The target was the bacterial NADPH-dependent 7-cyano-7-deazaguanine reductase.

Target sequence: MTYEFEKLGKPMNQPSKEMETFPSPPHVTLVRFTSDELTSFCPVTEQPDFNTVEIEYVPDKLCVESKSLKLYLWTFREERIFGEGLAAQIAQDLMDTLQPYSCKVTLHQNIRGGIKMTAVAEIER

Starting minibinder sequence: SRYRVEVDEVDRDEEEVYFDVYFFDLDEGDEALIELAYDKKRKRYILEYADYDAPKYWPDMDEVVERIERIVS

Structure prediction before any mutation:
Amino acid sequence: MTYEFEKLGKPMNQPSKEMETFPSPPHVTLVRFTSDELTSFCPVTEQPDFNTVEIEYVPDKLCVESKSLKLYLWTFREERIFGEGLAAQIAQDLMDTLQPYSCKVTLHQNIRGGIKMTAVAEIER
Amino acid sequence: SRYRVEVDEVDRDEEEVYFDVYFFDLDEGDEALIELAYDKKRKRYILEYADYDAPKYWPDMDEVVERIERIVS
């Protein structure tokens, strides 16, 4: 089987629900990823929602490659989804892809009037 | 060793020390970067970033940990 380098070093960085994985490094017991570039649409107002997301998981055998995770998150830009549903969807997709011992997704959304909403999804095997 | 490893402390606070770790594949000329945080109280390594798509194994992680332990001890 030829090893594929399609995403690495190529200009074809396209959004994809498929996440690339690699073997968990020895000695690593937690993975922590943050992004302030997560956007989607509010199902009620149909206006853009801008989120900061914090992802933590306890890896078993697999970790997600960071650039592919960023591209996965980018797929939500066209989706109409509540922040609570978005956090839950991300957590479930990571559980399905990585089969970690646990995954926690914390999503922070700024809303009207300076109010901040936080949604947390936690899933354990 | 086939790989040359560099471990650079890039920041620290009261709880964690942050490292950039470079792996240089001397046979293929590739390089990879991971970003680790070391939790001092829990003695735990946290992976924050991995730009590594070469062979699907981790050479020299024992060496990385040994260098970090010397830096934080």
């Amino acid at each position: 089987m030829t090893y594929e380098f399609e995403k690495l070093g190529k200009p074809m960085n396209q959004p994809s629900k498929e996440m690339e994985t690699f073997p968990s490094p020895p000695h690593v017991t937690l993975v922590r990823f943050t992004s302030d570039e997560l956007t989607s649409f509010c199902p009620v107002t149909e206006q853009p929602d801008f989120n900061t997301v914090e992802i933590e998981y306890v890896p078993d055998k697999l970790c997600v490659e960071s650039k592919s995770l960023k591209l996965y998150l980018w797929t939500f830009r066209e989706e109409r989804i509540f922040g609570e549903g978005l956090a839950a969807q991300i957590a479930q997709d990571l559980m399905d892809t990585l089969q970690p011992y646990s995954c926690k997704v914390t999503l922070h959304q700024n809303i009207r009037g300076g109010i901040k909403m936080t949604a947390v999804a936690e899933i354990e095997r | 060793s086939r790989y040359r490893v560099e471990v650079d402390e890039v920041d620290r606070d009261e709880e964690e020390v942050y490292f950039d770790v470079y792996f240089f594949d001397l046979d293929e000329g590739d390089e990879a970067l991971i970003e680790l945080a070391y939790d001092k109280k829990r003695k735990r390594y946290i992976l924050e970033y991995a730009d590594y798509d070469a062979p699907k194994y981790w050479p020299d992680m024992d060496e990385v940990v040994e260098r970090i332990e010397r830096i934080v001890s």

All structures and binding effects described here came from computer prediction, not from measurements at the bench.

The first candidate combined R44G and I46W in the binder's fourth strand, where R44 rested on the target's L30 and I46 lay against both L30 and R32. Carrying these mutations, the predicted complex appeared far less stable than the reference, meaning the best design so far, which at this point was the starting one. No reliable binding mode emerged. Tryptophan may have been too bulky, or glycine may have loosened the strand, but the pair could not separate those possibilities.

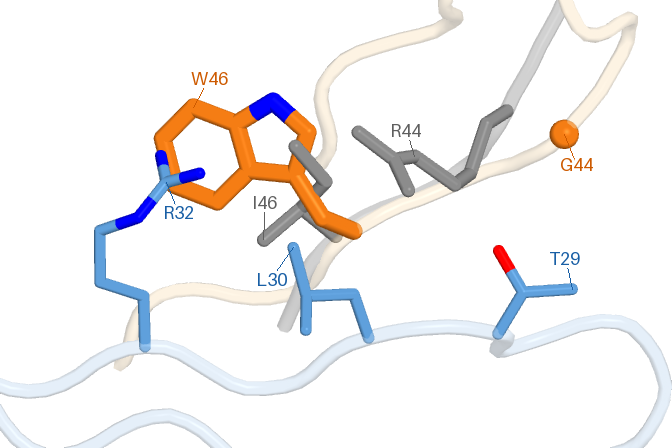
Binder mutations I46W and R44G beside target T29, L30 and R32, with old side chains in gray, new ones in orange and target residues in blue. In every panel, a dashed line is a polar contact in that particular model; the text counts only contacts that most of the models share.

Next came E48K with D51M. The binder's E48 formed a salt bridge with target R32, while D51, in a loop, paired with target K67 but sat near the like-charged E65. With the reference as the baseline, the pair kept predicted affinity about level. K48 put a positive charge beside R32, and M51 only grazed E65. The binder also shifted, picking up contacts with the target's Y3 and F5, which may have compensated for the lost salt bridges.

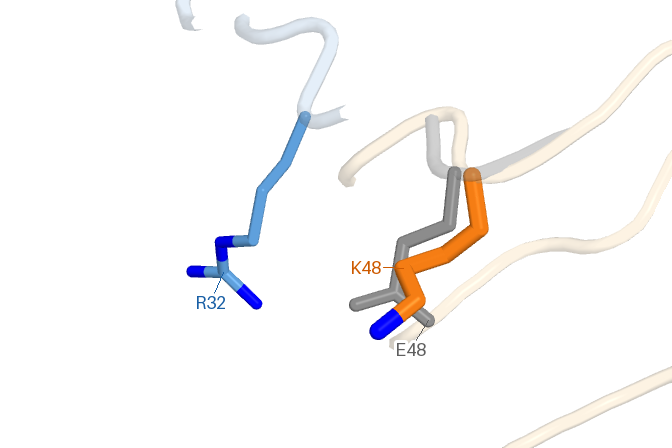
Binder mutation E48K next to target R32.

L36R changed a leucine in the binder's third strand that only brushed target V28. Introducing it sharply decreased predicted affinity, and the binder had no dependable placement. So faint a contact did not explain the loss. The leucine may have supported the binder's own core, where a charge would be hard to accommodate.

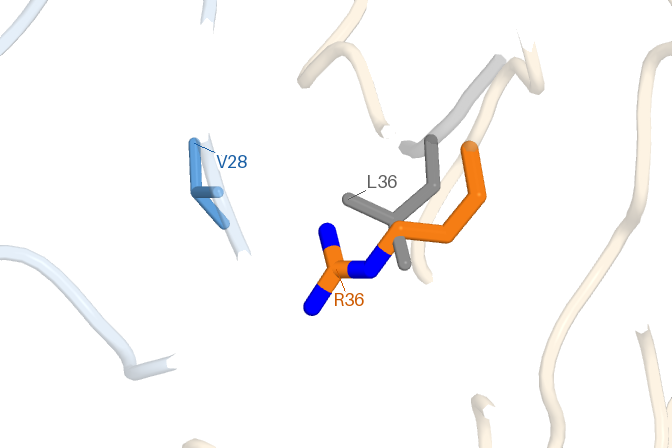
Binder mutation L36R near target V28.

W58F altered the binder's first helix, where the tryptophan lay against target F22, P25 and P26 and hydrogen-bonded to the backbone of P23. With phenylalanine there, the modelled complex looked much less stable than the reference and had no well-defined arrangement. Proline rings stack well on aromatic faces, but phenylalanine offers a smaller face and lacks the indole NH that donates the hydrogen bond. Either loss could have mattered.

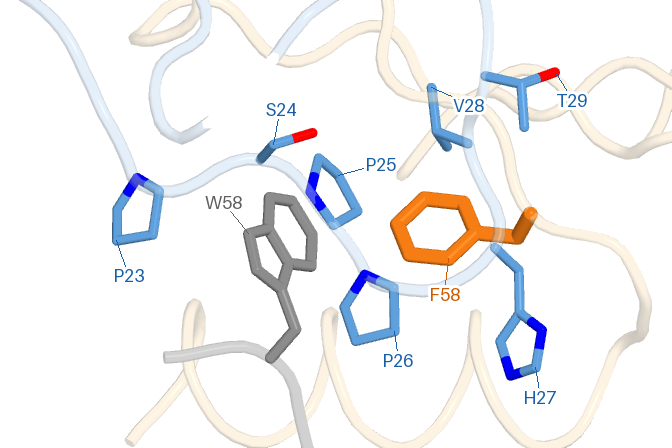
Binder mutation W58F, overlaid on the earlier design's pose, with target residues P23 through T29.

The next candidate paired E16D, in the binder's second strand, with E48G. Both glutamates formed salt bridges with target R32. Relative to the reference, these mutations lowered predicted affinity. Neither new residue made more than glancing contact with R32, and the binder's R44 left target L30 and ended up near R32, positive beside positive. W58 also lost its hydrogen bond. Shortening both side chains probably left the arginine with too little to hold it.

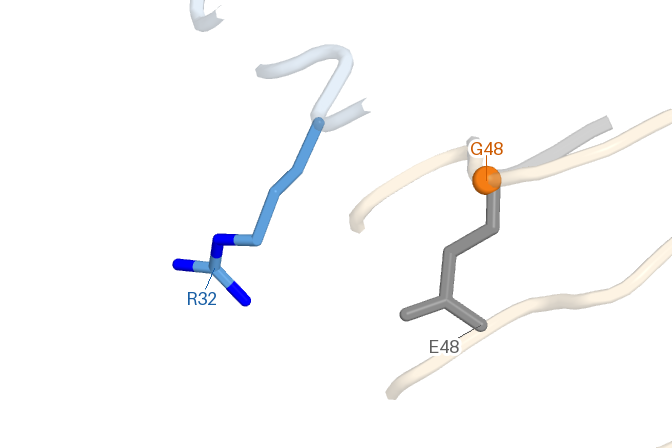
Binder mutation E48G beside target R32.

E48L and V65A were then tried together, replacing one salt-bridge partner of target R32 and trimming a helix residue that touched target H27. Introducing them increased predicted affinity, and this candidate became the reference. L48 packed against R32, A65 still reached H27, and the binder's Y52 gained contact with target E20 and a backbone hydrogen bond to E65. Arginine has a hydrocarbon stem and a flat head that a leucine can cover, which may have helped while E16 still supplied a countercharge. Neither mutation was tested alone, so the credit belonged to the pair.

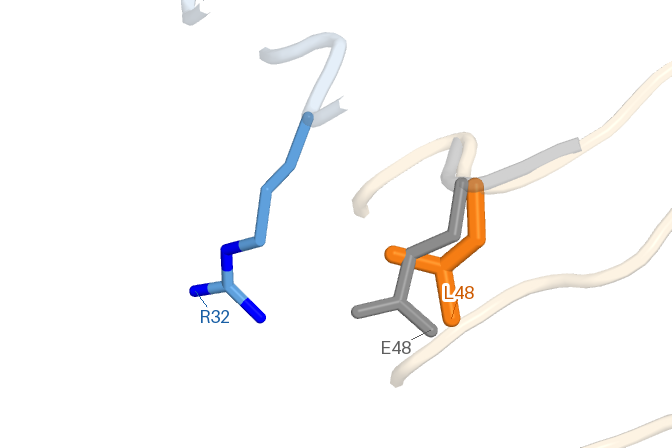
Binder mutation E48L against target R32.

R44S, made on this new reference, removed the long binder side chain that rested on target L30. The computed complex appeared about as stable as before, and the reference was retained. The serine merely skimmed target T29, so the arginine's packing seemed dispensable. That cast more suspicion on I46W in the first candidate, although serine is not as disruptive to a strand as glycine.

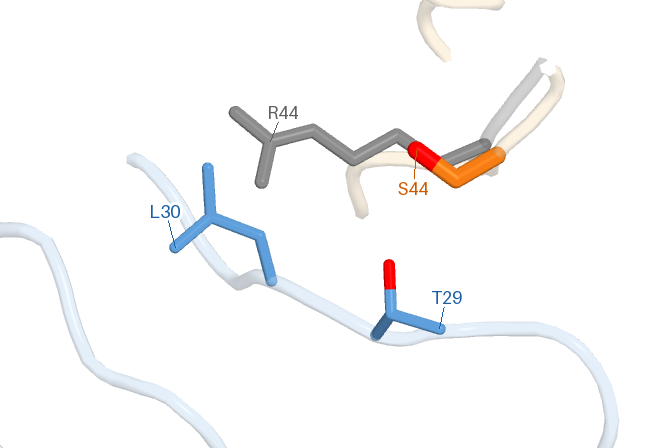
Binder mutation R44S near target T29 and L30.

I46L and L48M changed two neighbors on one face of the binder's fourth strand, with I46 touching target L30 and R32, and L48 touching R32. Against the reference, the pair reduced predicted affinity. Both replacements kept those partners, but the binder moved, making new contacts with target F22 and E6 while Y52 let go of E20. Shape may have mattered as well as hydrophobicity, since beta-branched isoleucine suits a strand and methionine is more flexible than leucine.

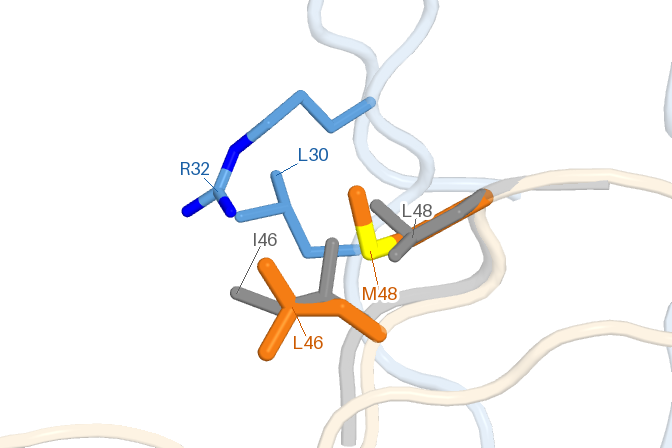
Binder mutations I46L and L48M with target L30 and R32.

Y45F removed the hydroxyl from a binder residue that leaned on target H27 and paired with T29 through the backbone. Introducing it left predicted affinity essentially unchanged, and it was not carried forward. Phenylalanine preserved both interactions, suggesting that the hydroxyl added little. Elsewhere, the binder's R44 gained hydrogen bonds to target T29, while Y52 lost its bond to E65.

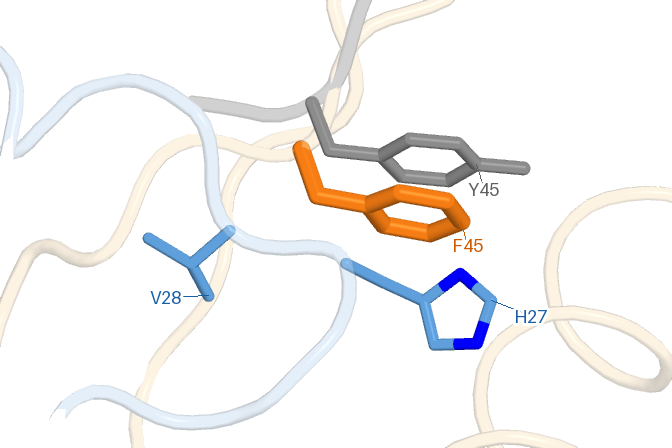
Binder mutation Y45F beside target H27 and V28.

E16Q neutralized the binder's remaining salt-bridge partner for target R32. Carrying it, the predicted complex appeared less stable than the reference. Glutamine hardly reached the arginine, and the binder's L48 lost its packing there too. The residue at position 16 may therefore have helped hold R32 where the leucine could cover it.

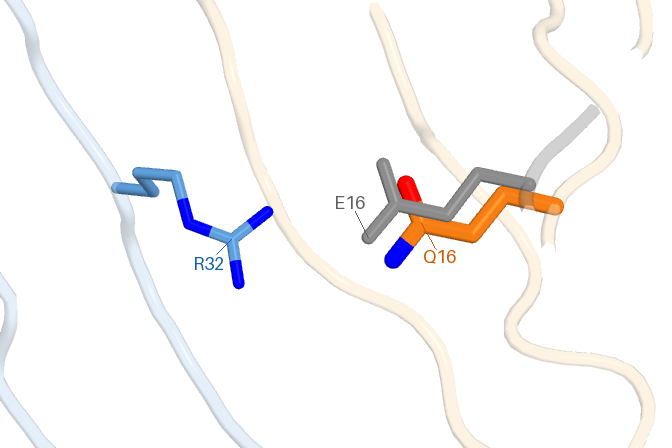
Binder mutation E16Q near target R32.

A50L enlarged a residue in the binder's fourth strand that touched target F22 and hydrogen-bonded through its backbone to S66. Compared with the reference, it lowered predicted affinity a great deal. The leucine still met F22, but the hydrogen bond disappeared, the binder's Y49 came off S66, and L47 lost target P25 and C63. The extra bulk probably wedged this stretch of strand away from the target.

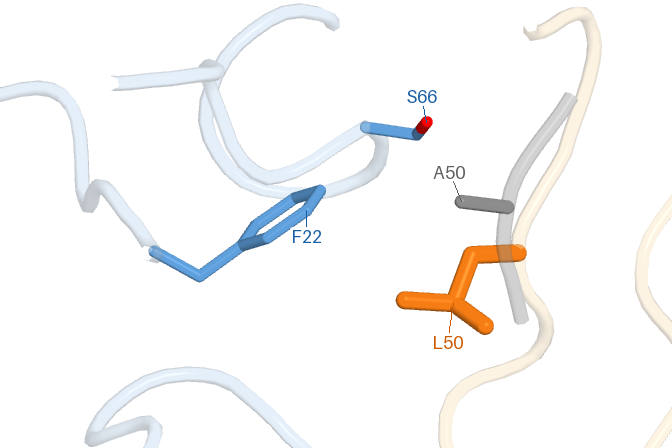
Binder mutation A50L with target F22 and S66.

Y49D replaced the neighboring binder tyrosine, which lay against target S66. Introducing it decreased predicted affinity. Aspartate did hydrogen-bond to S66, and the binder shifted so that its D53 formed a salt bridge with target K7. However, A50 lost its backbone bond to S66, and Y52 lost its hold on target E20 and E65. The new polar contacts apparently did not make up for this, and aspartate is also a poor strand former.

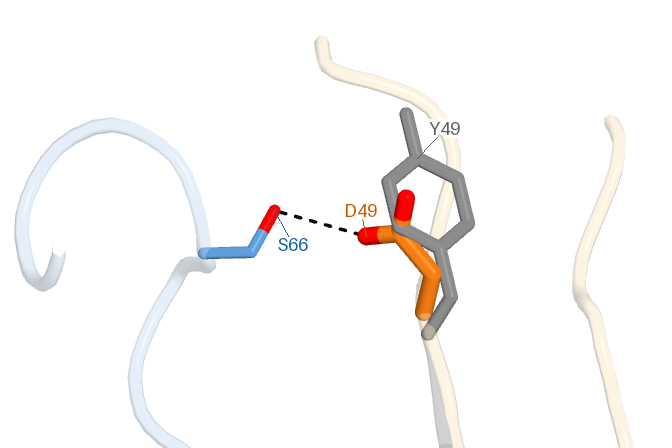
Binder mutation Y49D beside target S66.

Another candidate combined L36M with M61V. The binder's L36 was in marginal contact with target V28, and M61, on the helix, covered target P25 and P26. With both mutations, the modelled complex appeared far less stable than the reference. M36 remained marginal, V61 touched H27 instead of the prolines, and the binder's L47 lost target F22, P25 and C63. Valine is short and less comfortable in a helix, so it may have undermined this hydrophobic cluster, though L36M could also have contributed.

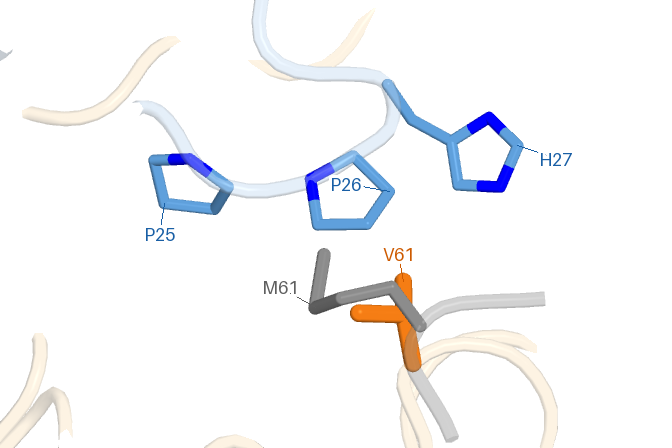
Binder mutation M61V with target P25, P26 and H27.

E16Y and M61L came next, changing the binder's salt bridge to target R32 and its methionine over P25 and P26. With the reference as the baseline, they kept predicted affinity roughly the same, so the reference stood. Y16 hydrogen-bonded to R32, and L61 stayed on both prolines. The binder gained packing on target V28, F22 and P23, but lost contacts with C63, S66 and E20. Either both mutations were neutral or their effects cancelled.

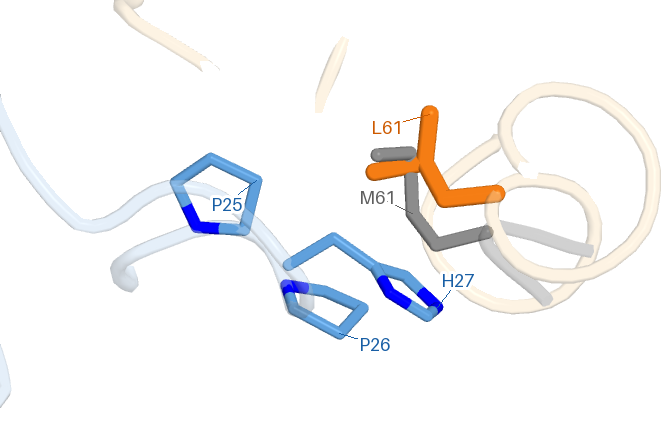
Binder mutation M61L with target P25, P26 and H27.

I46A shortened the binder side chain that spanned target L30 and R32. Introducing it decreased predicted affinity. Alanine still touched L30 but no longer reached R32, which suggested that the position needed enough hydrocarbon to cover both.

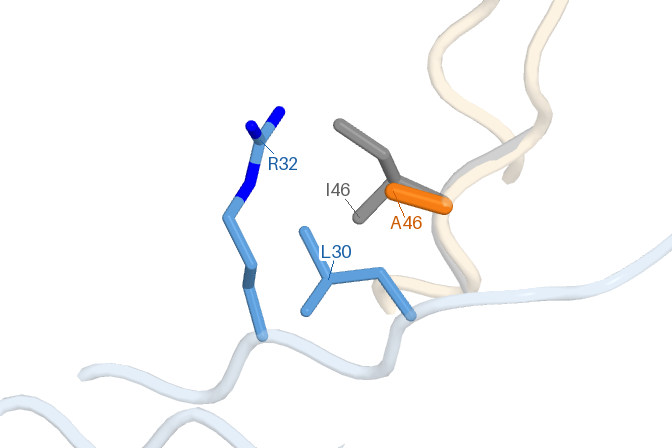
Binder mutation I46A with target L30 and R32.

I46E put an acid in place of that same isoleucine against target L30 and R32. Carrying it, the computed complex appeared much less stable than the reference. This happened even though glutamate kept contact with L30 and formed a salt bridge with R32, while the binder's L47 lost target P25. Stripping water from a carboxylate beside a leucine probably cost more than the ion pair returned.

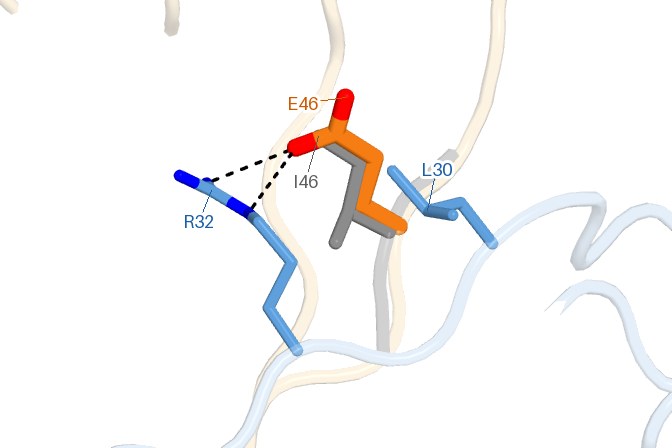
Binder mutation I46E with target L30 and R32.

I46K placed the opposite charge where the isoleucine had packed on target L30 and R32. Relative to the reference, it greatly lowered predicted affinity, and no trustworthy bound arrangement was found. Lysine would presumably face the same cost of burying a charge, plus repulsion from R32. Taken together, the mutations at 46 pointed to a nonpolar site that was particular about size and shape.

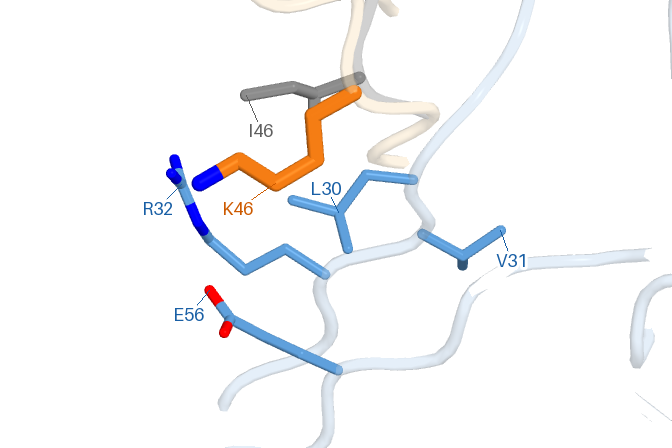
Binder mutation I46K, overlaid on the earlier design's pose, with target L30, V31, R32 and E56.

E16Y was then tried alone, replacing the binder glutamate that formed a salt bridge with target R32. Introducing it increased predicted affinity, and this candidate became the reference. Tyrosine hydrogen-bonded to R32, while the binder's Y45 gained packing on target V28, P55 on F22, and W58 on S24. In exchange, L47 lost target C63, and A50 lost both F22 and its bond to S66. Tyrosine's long, rigid side chain may have kept hold of the arginine where aspartate and glutamine had not, without needing a charge. The comparison also suggested that M61L had offset this benefit in the earlier pair.

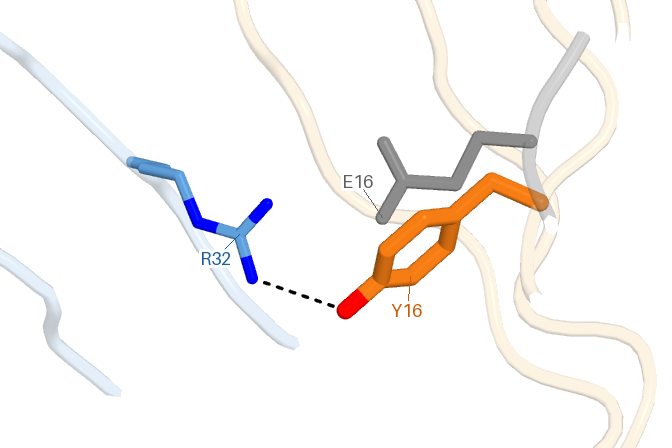
Binder mutation E16Y beside target R32.

That candidate was the best overall. It carried E16Y, E48L and V65A, had a confidently modelled interface, and was predicted to bind better than the starting design.

Final minibinder sequence: SRYRVEVDEVDRDEEYVYFDVYFFDLDEGDEALIELAYDKKRKRYILLYADYDAPKYWPDMDEVAERIERIVS

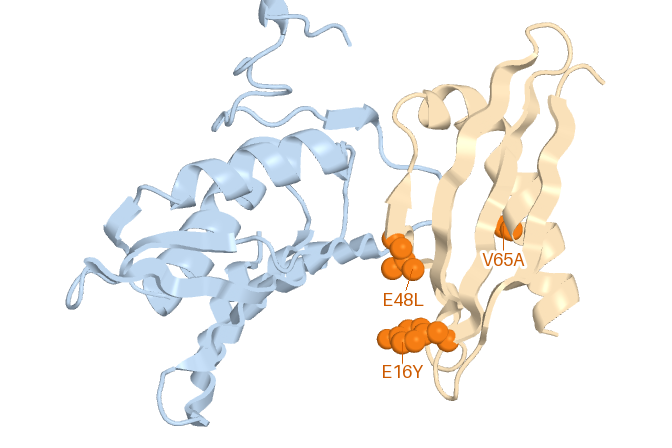
The whole final complex, with the target in pale blue, the binder in pale orange and the side chains that differ from the start as orange spheres.

For this target, the predictions favored a binder strand paired with the target's strand edge, through backbone hydrogen bonds from Y45 to target T29 and from L47 to L30 and R32. L47 was never mutated, but its side chain sat among target F22, P25, V28 and V31, and several weaker candidates disturbed that packing. Beside it, the binder's helix covered the target's proline-rich loop. The preferred residues there were tryptophan at 58, offering a broad ring and a hydrogen bond donor, and methionine at 61, with leucine a possible but apparently weaker substitute. Binder D62 and A65 met target H27.

Around target R32, the predictions favored mostly nonpolar cover with one polar partner: isoleucine at binder position 46, leucine at 48 (tested together with alanine at 65), and tyrosine at 16, ahead of glutamate. Position 44 tolerated serine, and 45 accepted phenylalanine. The changes predicted to weaken binding were either charge or a very small residue at 46, glutamine at 16, a smaller ring at 58, extra bulk at 50, aspartate at 49 and arginine at 36. A new salt bridge or hydrogen bond was not enough to improve predicted binding when it came at the expense of good packing.